# Mutating a minibinder against an acyl carrier protein

## The starting design

The starting design was a helical minibinder of 93 residues, directed at an acyl carrier protein from *Streptomyces bohaiensis*. The target sequence used here may be a single domain of that protein.

Target sequence: MNDQHAAATAGPSEDERAVQDWVLERLAAHLEVPVEQLPEDAVFTEVGLSSIRAVELVTEIEEQYDLELSPVLLYDHPSVLEVARRVTEARRGVAAGADG

Starting design: SMDFLQLAKEAREAAQNAPSAEEALDILNRVLKALKKQYPITAVTKEELKELYKKEGSEEVRESIEKHARDLGDIKIAIKRVEDAIAEVKRNN

Here is the predicted structure of the unmutated complex.
Amino acid sequence: MNDQHAAATAGPSEDERAVQDWVLERLAAHLEVPVEQLPEDAVFTEVGLSSIRAVELVTEIEEQYDLELSPVLLYDHPSVLEVARRVTEARRGVAAGADG
Amino acid sequence: SMDFLQLAKEAREAAQNAPSAEEALDILNRVLKALKKQYPITAVTKEELKELYKKEGSEEVRESIEKHARDLGDIKIAIKRVEDAIAEVKRNN
């Protein structure tokens, strides 16, 4: 039973999992492999994502979620789950900032 | 750190292998936009690190300032290389 654990010890929330699944599908598309061959928390460099494909993936994430993100996002957040968490945080921050 | 010269090289190679000039320019312009967006981000971070160095004087902060300075130089070179590639595509089509 875990209801107070930090995010580092818990699996992804439902919002994070949705982003994780979407990012993983896009990653698989860029690598031209079935998504089932990728770990759920794939590390971009370990699975062979090139620099240009990484920039393209960030652009796709920005468009999908209507966000402005650093072009080097995948360097600072080197795995699919880390990116999913950062994107979910960014989405929540945009919603909160709209209220002021 | 991100290898900005490698990014420019990969963009040029992808453009050379593109099935059309339109797709080549699309690839090159997407990379150019990313490089131009990154330059001011890296520049601001470097200035923030210089302020931190004034307060702490740590060797780690100094090394990070130098890394960011190298990155700024590499980004400028990468931008020029991508712009040259764009001009080449336009000249040949």

Every gain, loss or lack of change described here is a computed estimate, as is every structure, and none was measured.

The binder met the target with its N-terminal loop and its first two helices. In the loop, Ser1 made a backbone hydrogen bond to target Tyr75, and Met2 lay against target Val72. From helix 1, Phe4 also reached Val72, while Leu7 covered a helical patch formed by target Ser51, Ile52 and Val55. Binder Glu10 rested against Ser51 and Ile52 of that patch and hydrogen-bonded to the Ser51 backbone.

Helix 2 faced a target loop, with binder Ala34 against target Pro71 and binder Gln38 against target Val72. Binder Lys37 lay along Pro71, formed a salt bridge with target Glu62 and hydrogen-bonded to the backbone of target Leu69.

Each variant was built on the working design, meaning the best design up to that point, and was compared with it. All mutations were in the binder.

## Leu7Val

With Leu7Val, predicted affinity went down. Leucine had spanned target Ser51, Ile52 and Val55, whereas the valine variant could not be placed reliably on the target. Valine is shorter and branches close to the backbone, so it probably could not reach across the same patch. The working design kept Leu7.

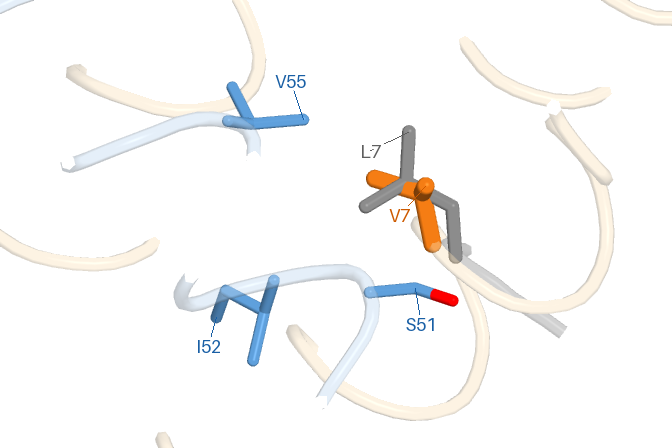
Leu7Val beside target Ser51, Ile52 and Val55, with the old side chain in gray, the new one in orange and the target's residues in blue. Throughout, dashed lines are the polar contacts of just the one model drawn; the discussion ignores those that don't recur across predictions.

## Phe4Gln

Carrying Phe4Gln, the binder was predicted to attach less firmly. The phenylalanine ring had rested against target Val72, and without it the modelled binding position became uncertain. A valine side chain offers no hydrogen-bonding partner to a glutamine amide, so the likely cost was the loss of a broad nonpolar surface with nothing to replace it. The mutation was dropped.

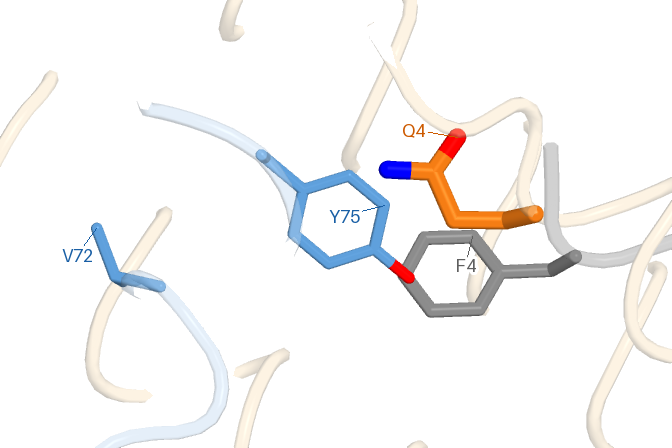
Phe4Gln with target Val72 and Tyr75.

## Glu10Met and Gln38Val

When the binder carried Glu10Met and Gln38Val, its predicted affinity fell sharply. Glu10 had hydrogen-bonded to the backbone of target Ser51, and Gln38 had touched target Val72. No dependable model of the new complex emerged. Methionine cannot stand in for a carboxylate as a hydrogen-bond acceptor, and valine has less reach than glutamine. Either could have contributed, and neither was kept.

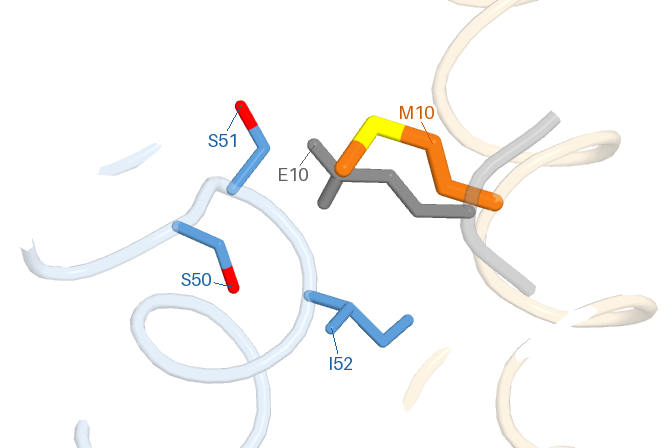
Glu10Met with target Ser50, Ser51 and Ile52.

## Ser1Met and Lys37Trp

Introducing Ser1Met and Lys37Trp lowered predicted binding and left the binder's placement in doubt. Ser1 had bonded to target Tyr75 through the backbone, which need not depend on the side chain. Lys37 had engaged target Glu62, Leu69 and Pro71, and tryptophan has no positive charge to pair with Glu62. That makes position 37 the more plausible source of the loss, although the pair did not isolate it. Both mutations were discarded.

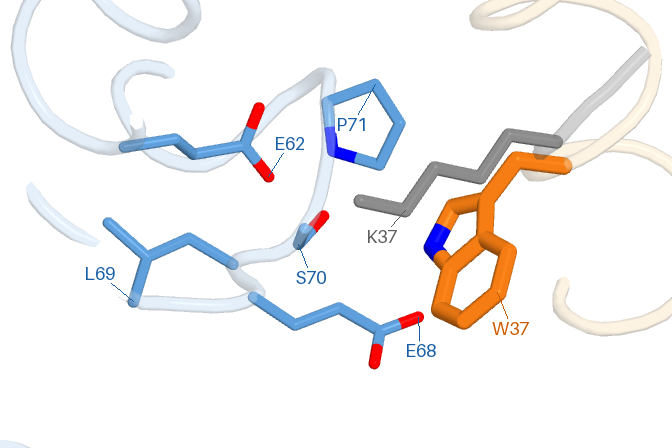
Lys37Trp with target Glu62, Glu68, Leu69, Ser70 and Pro71.

## Glu10Ser and Val31Glu

With Glu10Ser and Val31Glu made together, predicted binding was badly compromised. Glu10 had met target Ser51 and Ile52, while binder Val31 on helix 2 had only grazed Ile52. The variant found no well-defined position. Serine may be too short to reach the backbone that glutamate had bonded, and the new Glu31 would put a charge near a nonpolar side chain. The two effects could not be separated, and the working design stayed as it was.

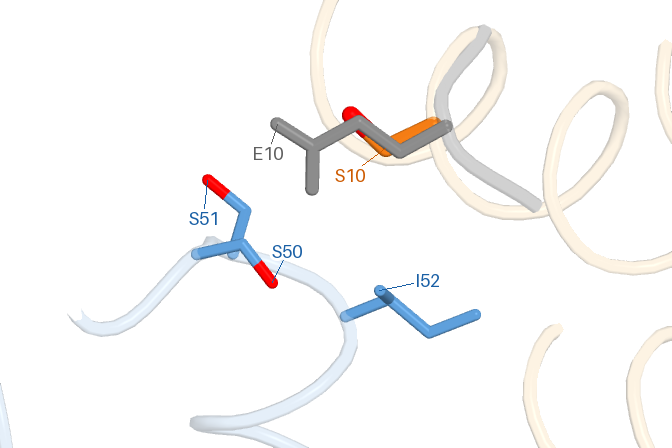
Glu10Ser, with the variant overlaid on the earlier design's pose, beside target Ser50, Ser51 and Ile52.

## Leu7Asp and Ile27Leu

In the presence of Leu7Asp and Ile27Leu, computed binding was greatly diminished. Leu7 had covered target Ser51, Ile52 and Val55, and binder Ile27 had just brushed Ile52. The new complex was too uncertain to read contacts from. Aspartate is short and charged, a poor match for a largely nonpolar patch, so it is the likelier cause, though the milder change at position 27 may have added to the loss. Neither was carried forward.

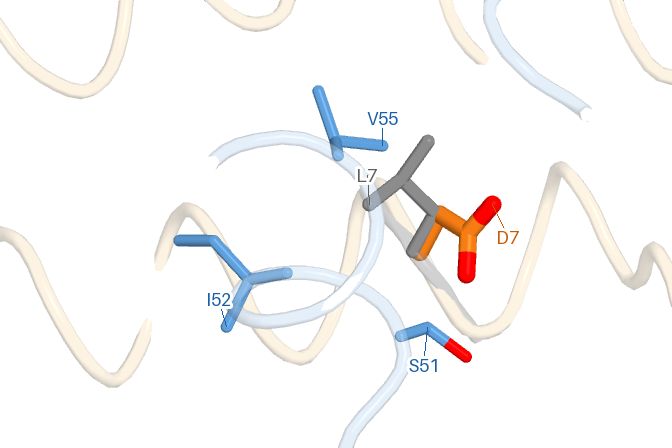
Leu7Asp, with the variant overlaid on the earlier design's pose, beside target Ser51, Ile52 and Val55.

## Met2Phe

With Met2Phe, predicted affinity went up substantially. Like the methionine before it, the phenylalanine lay against target Val72, and binder Ile41 gained a contact with target Ser70. A flat ring presents a broad nonpolar face and has less flexibility to lose on binding than methionine. It may therefore have seated the N-terminal loop better and drawn helix 2 closer to the target. Met2Phe entered the working design.

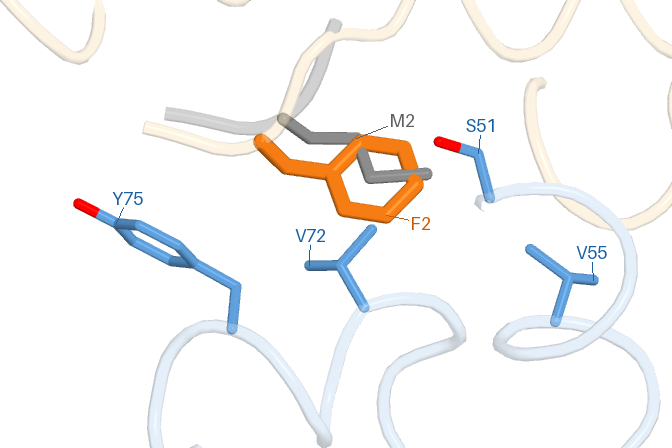
Met2Phe with target Ser51, Val55, Val72 and Tyr75.

## Glu10Lys

Carrying Glu10Lys, the binder was expected to attach far less firmly. In the working design, Glu10 hydrogen-bonded to the backbone of both Ser51 and Ile52 on the target. With lysine, the binder had no trustworthy placement.

Backbone NH groups near the start of a helix often lack partners, and a carboxylate suits them well. Lysine is positive and donates hydrogen bonds, so it could not fill that role. This reading also fits the earlier pairs containing methionine or serine here. Glu10 was retained.

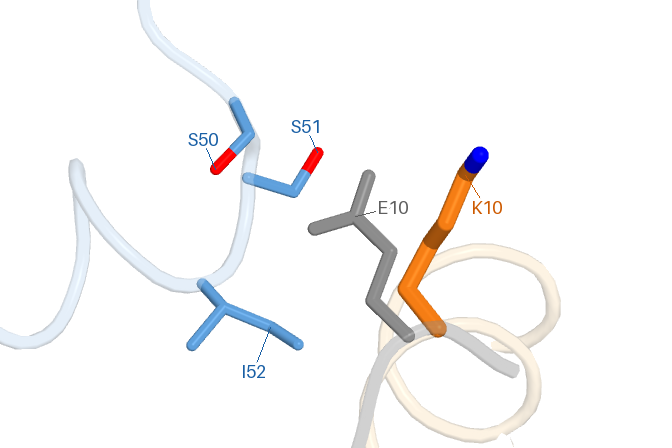
Glu10Lys with target Ser50, Ser51 and Ile52.

## Ser1Ile and Lys67Ile

When the binder carried Ser1Ile and Lys67Ile, its computed affinity fell. Ile1 preserved the backbone hydrogen bond to target Tyr75. On helix 3, Lys67 had made glancing contact with that tyrosine, while Ile67 had no lasting contact with the target. Binder Ile41 also lost touch with target Ser70. The binder may have shifted a little, but the contacts did not show which mutation was responsible. Both were set aside.

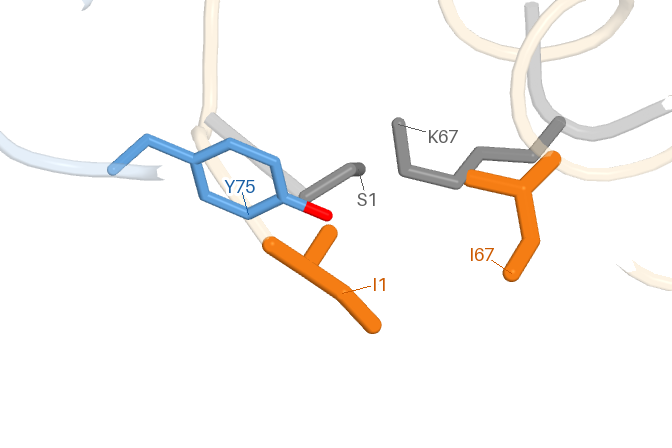
Ser1Ile and Lys67Ile with target Tyr75.

## Phe2Ile and Ala34Glu

Introducing Phe2Ile and Ala34Glu lowered predicted binding severely. Phe2 had sat against target Val72 and Ala34 against target Pro71, and the variant had no convincing binding mode. Isoleucine removed the ring that had helped at position 2, while glutamate brought bulk and charge to a spot where a methyl group had met the proline. Either could account for the loss, and the working design kept Phe2 and Ala34.

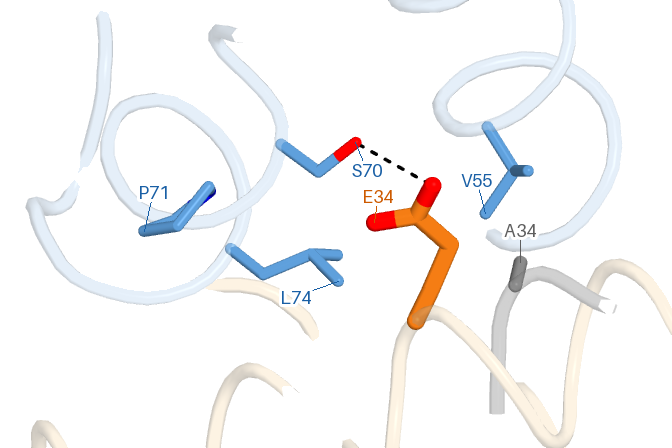
Ala34Glu with target Val55, Ser70, Pro71 and Leu74.

## Lys37Arg

With Lys37Arg made, predicted binding was compromised. Arginine nevertheless reproduced the lysine's interactions: the salt bridge to target Glu62, the hydrogen bond to the Leu69 backbone and the packing against Pro71. The contacts therefore did not explain the result. Perhaps the larger, flat guanidinium group fitted less comfortably than lysine's compact amino group. Lys37 stayed.

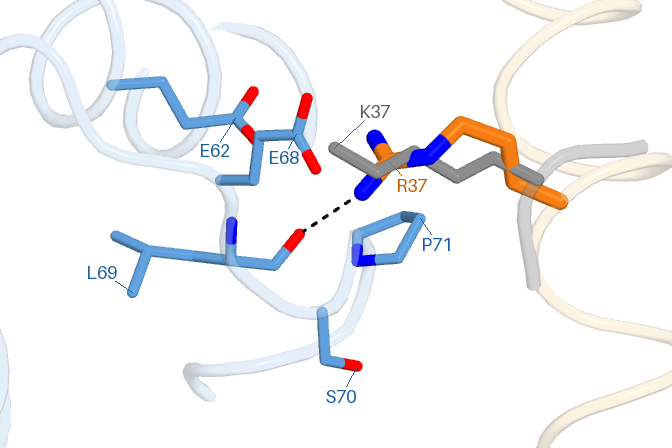
Lys37Arg with target Glu62, Glu68, Leu69, Ser70 and Pro71.

## Val61Ile and His68Arg

In the presence of Val61Ile and His68Arg, modelled binding appeared essentially unaffected. Both positions lie on helix 3, and neither held a persistent contact with the target before or after mutation. The extra carbon and the added positive charge apparently had little to act on at the interface. The pair was not adopted.

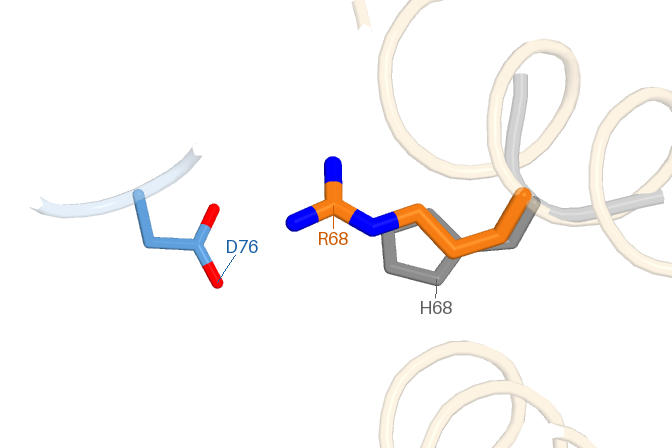
His68Arg with target Asp76.

## Phe4Tyr and Leu7Tyr

With Phe4Tyr and Leu7Tyr, predicted affinity went up. Tyr4 kept the contact with target Val72, and Tyr7 covered target Ser51, Ile52 and Val55 as leucine had. Binder Phe2 now reached Ser51 as well. Meanwhile, binder Glu10 lost its packing against Ser51 and its hydrogen bonds to the Ser51 and Ile52 backbone.

Tyrosine preserves the ring at position 4 and adds surface at position 7, where the shorter side chains had appeared in weaker variants. Broader packing may have outweighed the lost hydrogen bonds, though neither mutation can be credited alone. Both joined Phe2 in the working design.

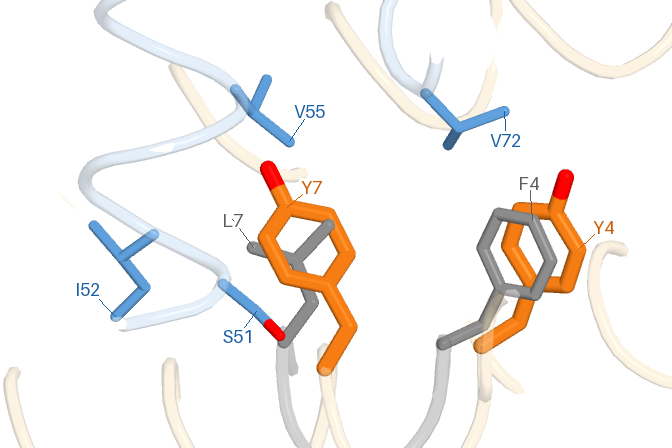
Leu7Tyr and Phe4Tyr with target Ser51, Ile52, Val55 and Val72.

## Lys50Met and Asp74Ser

Carrying Lys50Met and Asp74Ser, the binder was predicted to attach about as firmly as before. Position 50 on helix 2 and position 74 on helix 3 stayed clear of the target with either set of side chains. Elsewhere, binder Glu10 regained its hydrogen bond to the target Ser51 backbone and rested against Ile52, and binder Gln38 met target Val72. These contacts brought no clear benefit, and the mutations were left out.

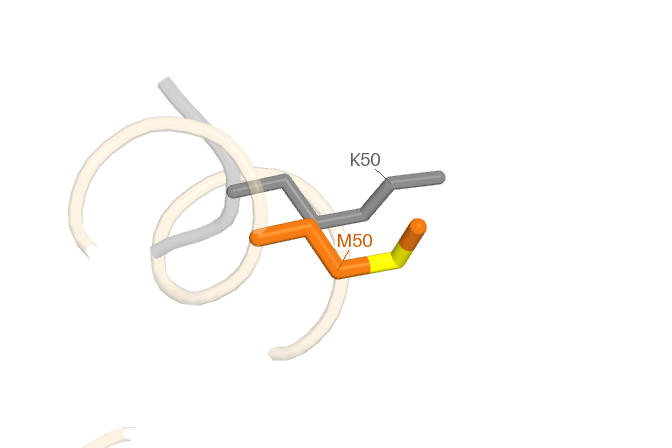
Lys50Met, with no target residue near enough to be drawn.

## Ala34Leu

When the binder carried Ala34Leu, its expected affinity fell steeply. Alanine had fitted against target Pro71, but with leucine the complex could no longer be modelled with confidence. Since leucine is also nonpolar, size is the likely problem: helix 2 seems to pass too close to the proline to admit a larger side chain. The same crowding could have affected the earlier glutamate at this position. Ala34 was kept.

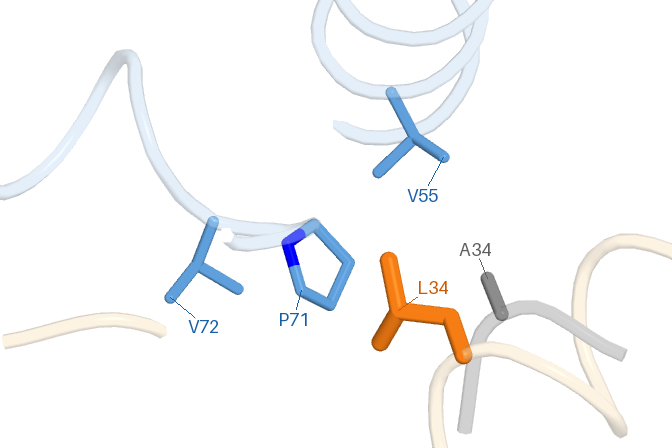
Ala34Leu with target Val55, Pro71 and Val72.

## Pro40Asp and Ile79Lys

Introducing Pro40Asp and Ile79Lys left predicted binding roughly intact. Neither position 40 on helix 2 nor position 79 on helix 3 engaged the target consistently, before or after. The hydrogen bond from binder Glu10 to target Ser51 reappeared, as did the contact between binder Gln38 and target Val72. Their return after unrelated, distant mutations suggests that they were marginal contacts in this design. The working design was unchanged.

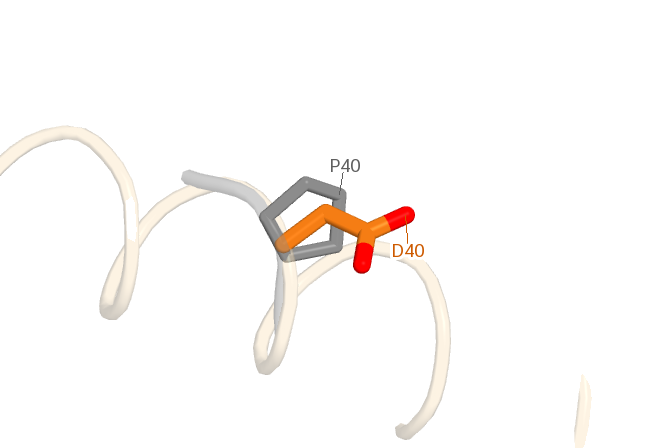
Pro40Asp, with no target residue close enough to appear.

## Glu10Met and Lys37Ala

With Glu10Met and Lys37Ala made together, predicted binding was heavily compromised, and the binder lacked a settled position. By this stage Glu10 only skimmed target Ser51 and Ile52, whereas Lys37 still engaged target Glu62, Leu69 and Pro71. Alanine can form neither the salt bridge nor the side-chain hydrogen bond, which points toward position 37. However, every earlier variant that replaced Glu10 had also fared poorly, so both mutations may have mattered. Neither was kept.

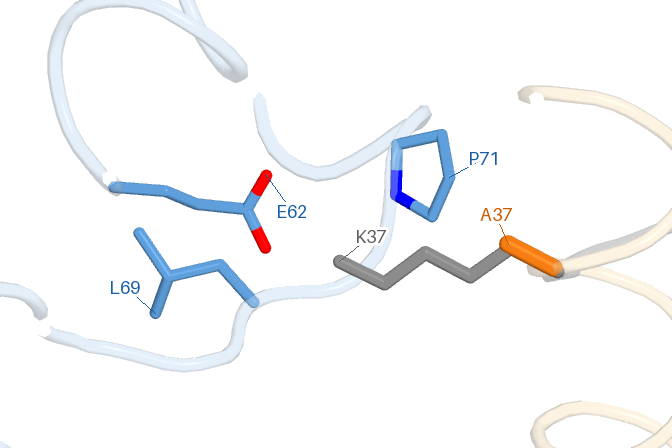
Lys37Ala, with the variant overlaid on the earlier design's pose, beside target Glu62, Leu69 and Pro71.

## Asp74Ser

In the presence of Asp74Ser alone, computed binding appeared about the same. Neither aspartate nor serine at this helix 3 position stayed in touch with the target, and the only contact gained was between binder Glu10 and target Ile52. This agreed with the earlier pairing with Lys50Met and suggested that the charge here mattered little. The working design kept Asp74.

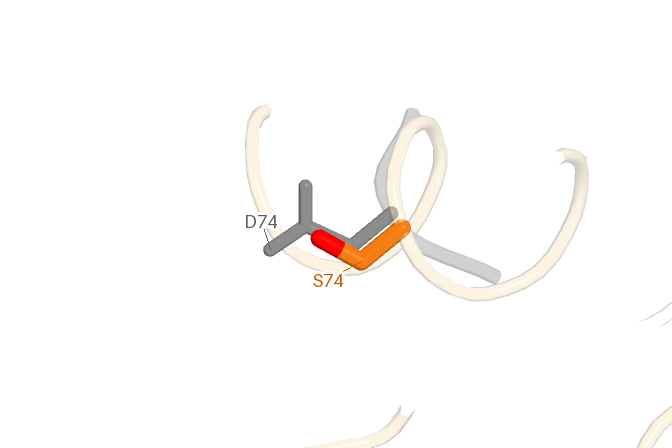
Asp74Ser, with no target residue within drawing range.

## Lys37Arg and Gln38Arg

With Lys37Arg and Gln38Arg, predicted affinity went far down. Lys37 had linked target Glu62, Leu69 and Pro71, while Gln38 had hydrogen-bonded to target Ser70 and leaned against Pro71. The variant could not be positioned with any certainty. Lys37Arg alone had caused a smaller loss in an earlier working design, so the second arginine may have added crowding along the target loop, although the changed background limits that comparison. Both mutations were rejected.

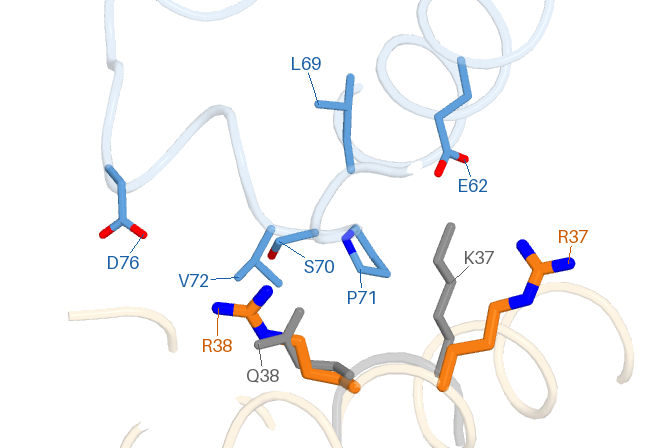
Gln38Arg and Lys37Arg, with the variant overlaid on the earlier design's pose, beside target Glu62, Leu69, Ser70, Pro71, Val72 and Asp76.

## The final design

The best design overall carried Met2Phe, Phe4Tyr and Leu7Tyr. Its predicted binding was far better than that of the starting design, and its interface was modelled with confidence.

Final design: SFDYLQYAKEAREAAQNAPSAEEALDILNRVLKALKKQYPITAVTKEELKELYKKEGSEEVRESIEKHARDLGDIKIAIKRVEDAIAEVKRNN

Binder Phe2 lay against target Ser51, Val72 and Tyr75, Tyr4 met Val72, and Tyr7 covered Ser51, Ile52 and Val55. Along helix 2, binder Arg30 formed a salt bridge with target Glu56, and Ala34, Lys37 and Gln38 gathered around target Pro71. Lys37 kept its bonds to target Glu62 and the Leu69 backbone. Target Ser70 made a hydrogen bond with binder Gln38 and a packing contact with binder Ile41.

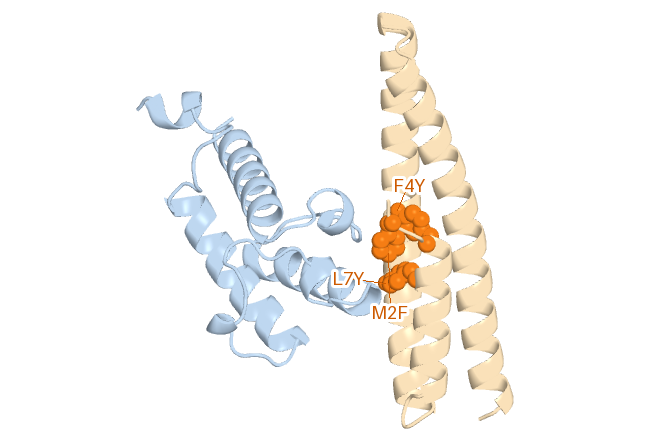
The whole final complex, with the target in pale blue, the binder in pale orange and the side chains that differ from the start as orange spheres.

## What this target wants from a binder

The predictions favored aromatic side chains at binder positions 2, 4 and 7, covering target Val72 and the patch formed by Ser51, Ile52 and Val55. The evidence was clearest for phenylalanine at position 2, since the two tyrosines were tested only together. Glutamine at position 4 and short side chains at position 7 were disfavored.

Along the target loop, the predictions favored a close fit: a small residue at binder position 34 against Pro71, and lysine at position 37 to reach Glu62 and the Leu69 backbone. Even arginine was a poorer choice at 37. Glutamine at position 38 is worth keeping, though it was replaced only in pairs, and the contacts of Arg30 and Ile41 were never tested by mutating them. Glutamate remained the preferred residue at position 10, near target Ser51 and Ile52, even though its hydrogen bonds came and went.

Mutations away from the interface made little predicted difference. The changes the models argued against most were added bulk beside target Pro71, replacement of the binder's Lys37 and a positive charge at binder position 10.